Q: A histidine sits in a loop of the target, with acidic binder side chains against it. The target is a secreted bacterial protein, or possibly one domain of it, and the binder is a two-helix minibinder.

Target sequence: MTLKHTISIITFLFALPLIAQEPDPSEAFWNRLQSHCGNAYEGNLALPEEDESFGGKKLVMHIKSCSDSEIKIPFFVGDDKSRTWIFTKNNGILTLKHDHRHEDGSEDNINFYGGTASNTGKANIQFFPADVATQKMIPGAATNVWWVTLDDKTFTYNLRRLGTDRVFKVVMDITKPISTPEDPWGWVD

Starting binder: MSLSSLSSEDAEREEQILRQLLEELKEKYREYLENKGDPEKGEKILREMKDILREIRNLLQNP

Co-folded model of the target and the binder:
């Protein structure tokens, strides 16, 4: 009687790796945007091809203020220092709001409009359809969709009003940091 | 809030906002005329008018 066949089965380990979940695409986008904090970049208007307000002007973005829940990005159009993009993250939900100021630092009559993400997007692109608060402020903007892209070469800011031909796109070169610009109008640390 | 609840009154609200901005611009122009004899005040008022014009342009083009 031979007892030689009973030992070999027990050693394959239950070392199945816990499959690490990929970070939520919105978290990946947020972390990447935050990694640019402090930097300023130049860019240009891409759409519309001709625009008197933005076309031919030096465009500057400055990732100026960053926390776990808020990233504020002044956006300069030549000497026009009125605009700041405000990204927020609350319970994993991203928003984009617009802070527009007068030269004396007071608010525009219609301010802090934008969109709330309805999904987690992708690591390199996030969408902000106009939210209920924006519809109340600006009823004609109810079909606005803002979106931003971020890869190794560029940051883009985009707007389309669905159902119309209205489009707007700026492209910022994130490969070439520039010197820190002045504060936008109404900036408070 | 539902986008399907938009009404003709909501569409007219944007016209009312534009009308308000135009009235503000008119008031600043009147103030400018009243202060033409003071270059420093005149320049400040012109800058304030430029702010209102920027708001109007933004509302019409890309809010």
């Amino acid at each position: 009687m031979t007892l030689k066949h009973t030992i070999s089965i027990i050693t394959f380990l239950f070392a199945l790796p816990l499959i690490a979940q990929e970070p939520d695409p919105s978290e990946a986008f947020w972390n990447r945007l935050q990694s640019h904090c402090g930097n300023a970049y130049e860019g240009n208007l891409a759409l519309p091809e001709e625009d008197e307000s933005f076309g031919g002007k030096k465009l500057v973005m400055h990732i100026k203020s960053c926390s776990d829940s808020e990233i504020k990005i002044p956006f300069f159009v030549g000497d026009d220092k009125s605009r700041t993009w405000i990204f927020t993250k609350n319970n994993g939900i991203l928003t984009l709001k617009h802070d527009h100021r007068h030269e004396d630092g007071s608010e525009d009559n219609i301010n802090f409009y934008g969109g709330t993400a309805s999904n987690t997007g992708k690591a390199n692109i996030q969408f902000f359809p106009a939210d209920v608060a924006t519809q109340k402020m600006i009823p004609g903007a109810a079909t606005n969709v803002w979106w931003v892209t971020l890869d190794d070469k560029t940051f883009t800011y985009n707007l389309r009003r669905l159902g119309t031909d209205r489009v707007f796109k700026v492209v910022m070169d994130i490969t070439k940091p520039i010197s820190t610009p002045e504060d936008p109008w109404g900036w408070v640390d | 809030m539902s986008l399907s609840s938009l009404s003709s009154e909501d569409a007219e609200r944007e016209e009312q906002i534009l009308r308000q901005l135009l009235e503000e611009l008119k008031e600043k122009y009147r103030e400018y005329l009243e202060n033409k004899g003071d270059p420093e005040k005149g320049e400040k008022i012109l800058r304030e008018m430029k702010d209102i014009l920027r708001e109007i342009r933004n509302l019409l083009q890309n809010p």

How certain is what follows?

A: The structures and binding effects are all computed, not measured, so they may be mistaken. Each trial is compared with the parent sequence, the best design so far.

Q: I need a binder at least as good as the parent sequence. Does E40K clear that bar?

A: Yes, it is predicted to match it, though the parent sequence stays. Neither glutamate nor lysine at this helix 2 position makes steady contact with the target.

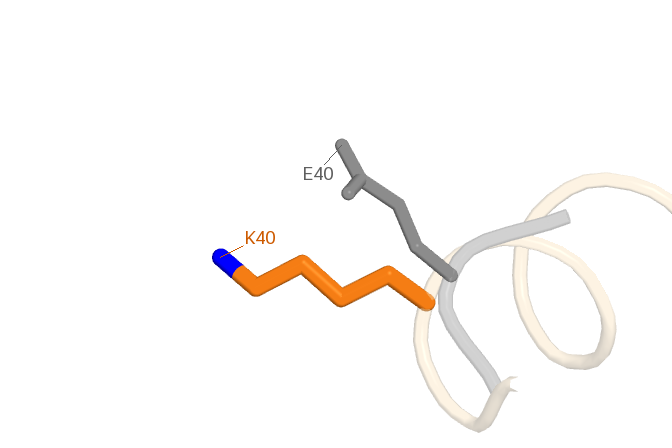
E40K, with the old side chain gray and the new one orange; target residues, blue in these close-ups, are too distant to appear. Each close-up shows one of several predicted models, with close polar atoms joined by dashes; the text follows the consensus of the predictions, so the two can differ.

Q: How do E55N and Q61G together change affinity?

A: They probably lower it sharply, and are dropped. In helix 2, E55 hydrogen-bonds to the target's H102 and N109, while Q61's backbone bonds to target R166. The variant has no reliable pose, and the two mutations' effects cannot be separated.

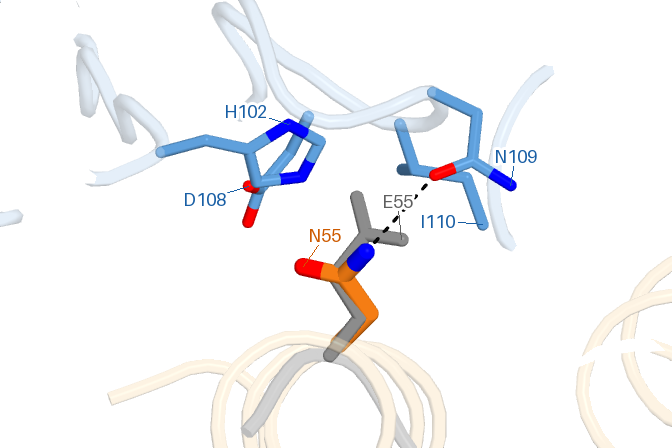
E55N beside target H102, D108, N109 and I110.

Q: Is E34K likely to strengthen binding?

A: No, it is probably neutral, and is not kept. This helix 1 position has no lasting target contact with either charge.

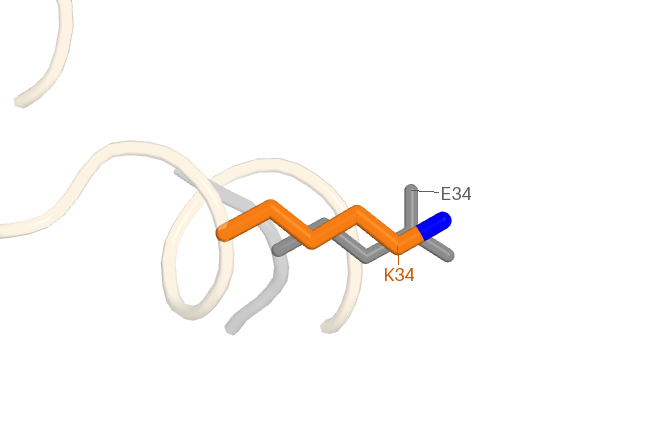
E34K, with no target residue near enough to draw.

Q: What would you expect E55D to do to binding, if anything?

A: Probably weaken it greatly, so E55 stays. The prediction no longer places the binder with confidence. Aspartate keeps the charge but is one carbon shorter, which suggests that reaching the target's H102 and N109 takes glutamate's length.

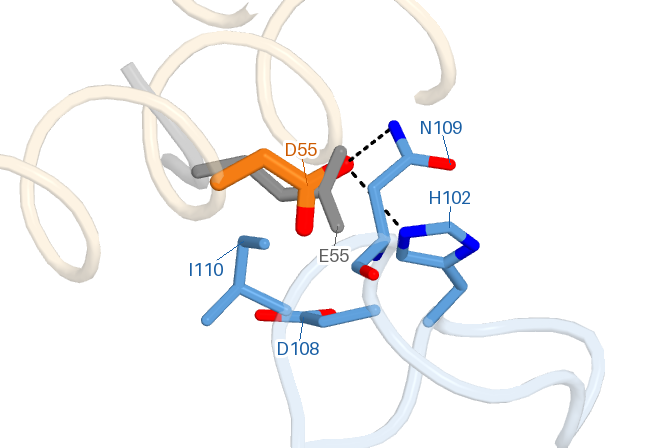
E55D beside target H102, D108, N109 and I110.

Q: Is R54K at least as good as the parent sequence?

A: No, it is predicted to fall far short. R54, in helix 2, rests against target S82, and lysine leaves the pose uncertain. Positive charge alone seems insufficient, so arginine's reach or its flat guanidinium group may matter.

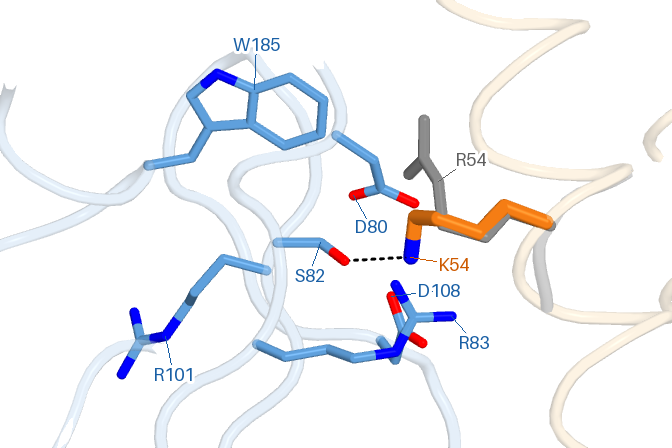
R54K near target D80, S82, R83, R101 and D108.

Q: How does pairing E14W with E55Y change affinity?

A: It probably lowers it greatly, and neither is kept. E14, in helix 1, lies against target P139 and bonds to the backbone of G140. The variant has no dependable pose. Losing E55 could be enough to explain that, so this says little about tryptophan at 14.

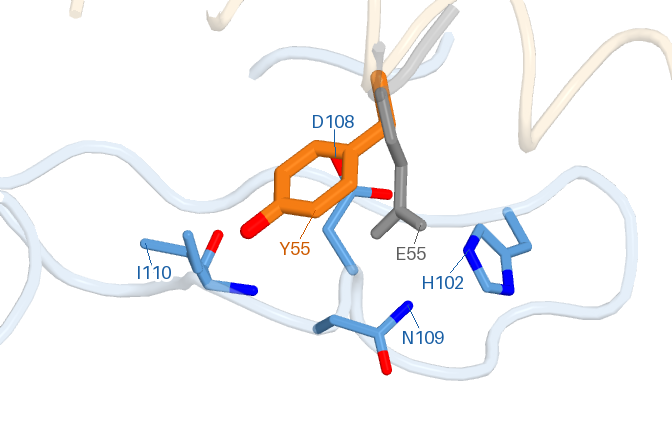
E55Y, overlaid on the earlier pose, beside target H102, D108, N109 and I110.

Q: Are D10G and Q61F likely to strengthen binding?

A: Yes, likely, and this variant becomes the parent sequence. D10, in helix 1, rests on target P139, whereas glycine only grazes K136 and P139. Q61 offers just a backbone bond, but phenylalanine settles against target L159, R161, R166, V167 and F168.

The pose shifts: binder N58 gains a hydrogen bond to target R83, D51 gains one to H102, and E14 loses its bond to G140. A ring covering hydrophobic residues and arginine stems is a plausible cause of the gain, though this trial isolates neither mutation.

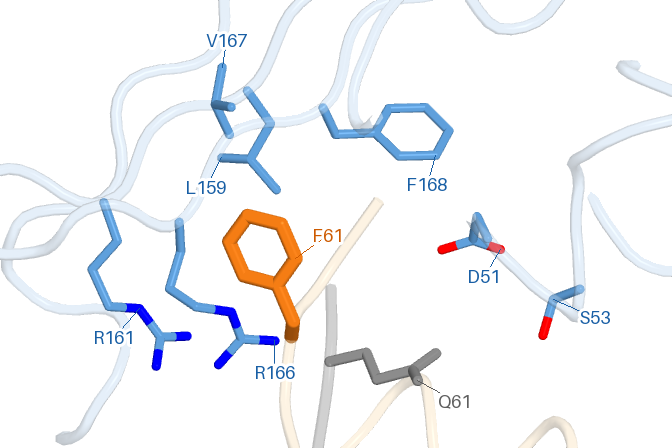
Q61F among target L159, R161, R166, V167 and F168.

Q: What should L6G do to the strength of binding?

A: Probably nothing, and L6 stays. Near the start of helix 1, neither residue touches the target consistently.

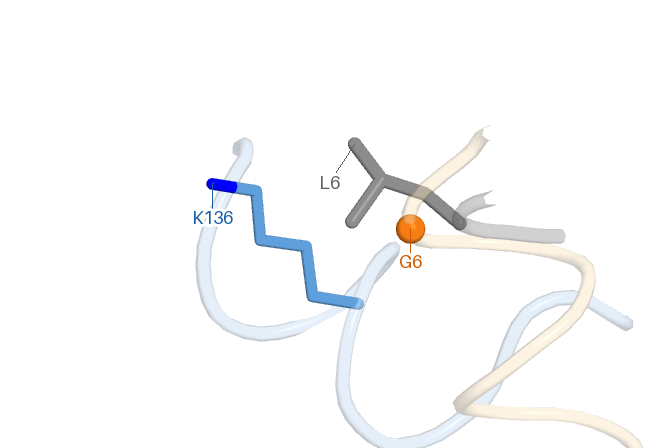
L6G near target K136.

Q: Does E14L hold its own against the parent sequence?

A: Yes, it is predicted to surpass it, and is carried forward. In the shifted pose E14 presses against target I138. Leucine only brushes I110 and I138, and binder P63 loses contact with target L159, so the contacts do not explain the gain. Removing a charge beside hydrophobic residues may help.

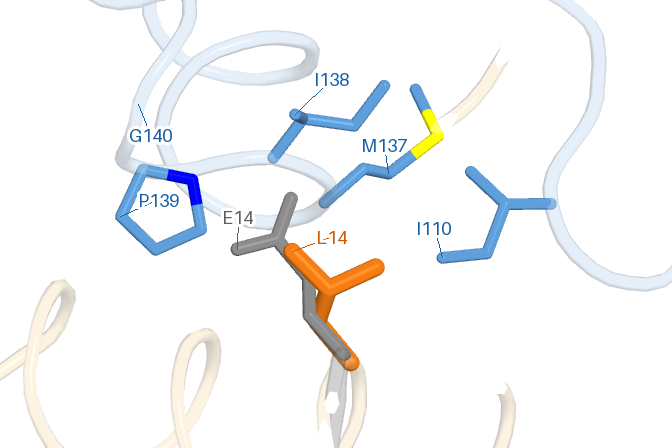
E14L near target I110, M137, I138, P139 and G140.

Q: How does G10P change affinity?

A: It probably leaves it unchanged, so G10 remains. Proline fits against target K136 and P139, which glycine scarcely reaches, but the closer contact brings no predicted benefit.

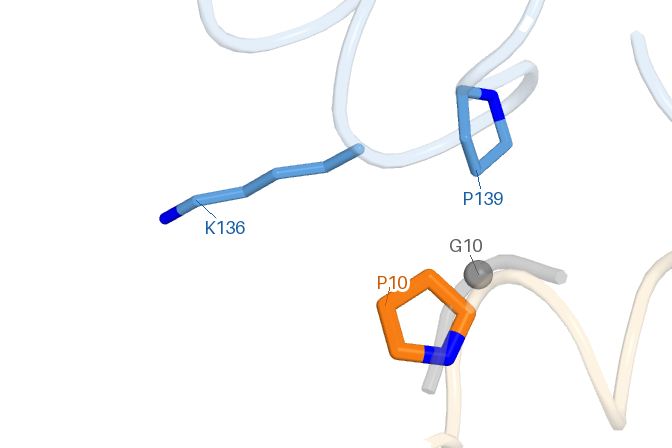
G10P beside target K136 and P139.

Q: Is F61V likely to strengthen binding?

A: No, it probably weakens it greatly, and F61 is retained. Valine gives up the ring's packing on the target patch from L159 to F168, leaving a backbone bond to R166. Binder N58 also loses its bond to target R83, and L60 its backbone bond to R161. A small, branched side chain apparently cannot hold this end in place.

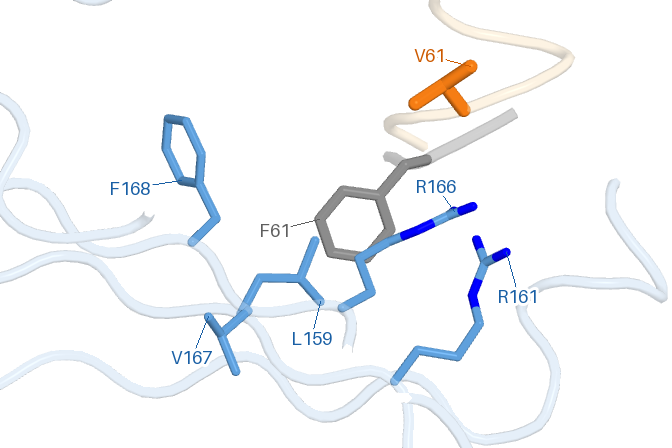
F61V facing target L159, R161, R166, V167 and F168.

Q: What do you expect from R13S with L60M?

A: Probably weaker binding, so both are discarded. R13, in helix 1, lightly touches target I110 and M137, and serine loses that contact. At 60, in helix 2, methionine keeps leucine's backbone bond to target R161. These small differences do not clearly explain the decline.

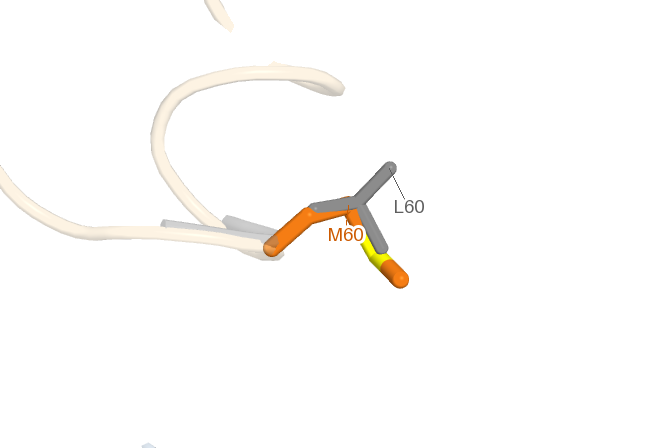
L60M, with no target residue close enough to show.

Q: Does F61I with P63Q meet the standard of the parent sequence?

A: No, it is predicted to fall well below it. Isoleucine, like valine, loses the ring's packing and bonds to target R166 through its backbone. The binder's terminal P63 nestles against target F54 and F168, with backbone bonds to R83 and Y113. Glutamine instead lies by I138 and bonds through its backbone to R161 and R166. Either mutation could be displacing the tail.

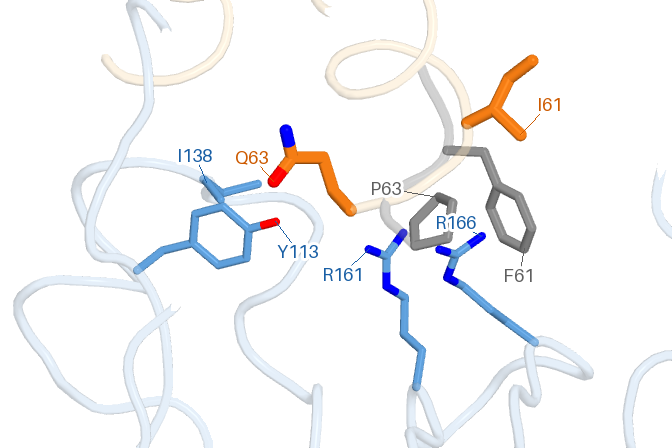
P63Q and F61I near target Y113, I138, R161 and R166, with the old binder overlaid on the new pose.

Q: How does E34K change affinity in the current parent sequence?

A: It probably leaves it unchanged here too, and is not adopted. Position 34 still makes no steady contact with the target.

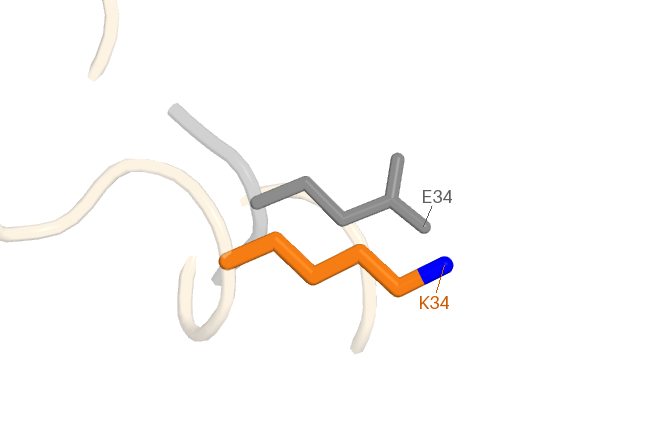
E34K, with no target residue in drawing range.

Q: Are R57F and N58H, both in helix 2, likely to strengthen binding?

A: No, they probably weaken it severely, and are dropped. R57 grazes target S53, while phenylalanine finds no stable contact. N58 hydrogen-bonds to target R83 and H100, whereas histidine leans on H100 and Y113 and bonds to Y113. Binder F61 also leaves target L159 and R161. The larger residue at 58 may disrupt a polar network, but R57F could contribute.

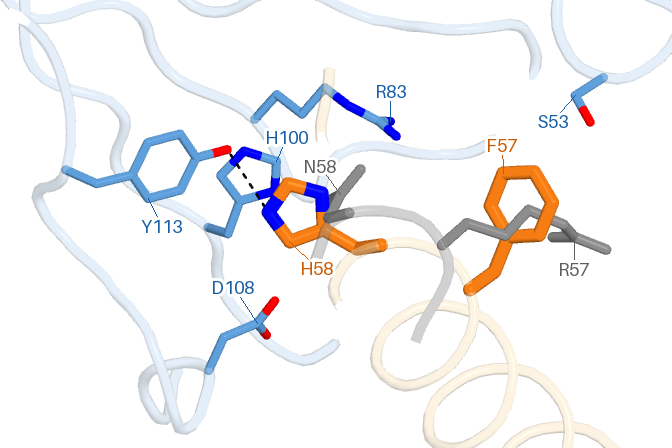
N58H and R57F near target S53, R83, H100, D108 and Y113.

Q: What would you expect E24K with R57H to do to binding?

A: Probably strengthen it, and both are carried forward. Position 24, in helix 1, stays clear of the target either way. H57 sits against target S53, which arginine only skims. That closer fit may help, but neither mutation is tested alone, and the gain comes despite F61 losing contact with target L159, R161 and V167.

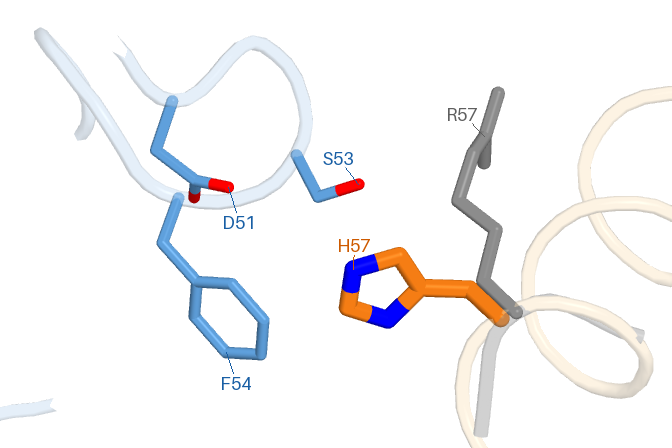
R57H beside target D51, S53 and F54.

Q: Which design is best overall?

A: The one carrying D10G, E14L, E24K, R57H and Q61F. It is predicted to bind far better than the start, with a confidently modelled interface.

Final sequence: MSLSSLSSEGAERLEQILRQLLEKLKEKYREYLENKGDPEKGEKILREMKDILREIHNLLFNP

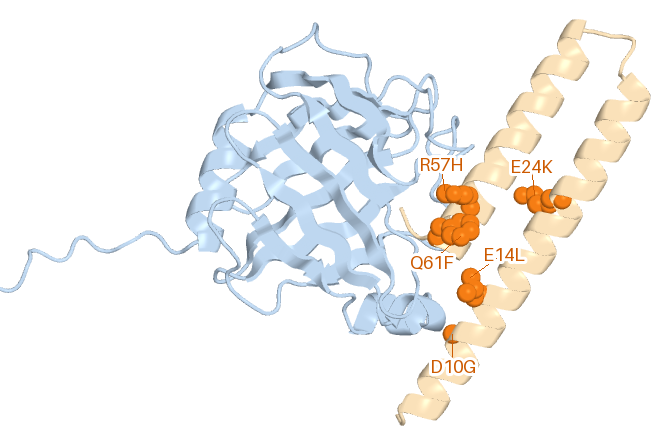
The final complex, with the target pale blue, the binder pale orange and the side chains that differ from the start as orange spheres.

Q: What does this target want from a binder?

A: The predictions favor an interface carried by helix 2 and the tail. They favor arginine at 54, against target S82 and salt-bridged to D108 in the final model, and glutamate at 55, reaching N109. Phenylalanine suits 61, beside target R166, although its wider packing varies.

With less certainty, since these changed only in pairs, they favor histidine at 57 against target S53, asparagine at 58 bonding to R83 and H100, and proline at 63 against F54 and F168. In helix 1, leucine is preferred to glutamate at 14, while the mutations tried singly at 6, 10, 34 and 40 make little difference.

The predictions argue against lysine at 54, a shorter side chain at 55, and valine, or probably isoleucine, at 61. Even substitutions that preserve charge or hydrophobicity can be costly here.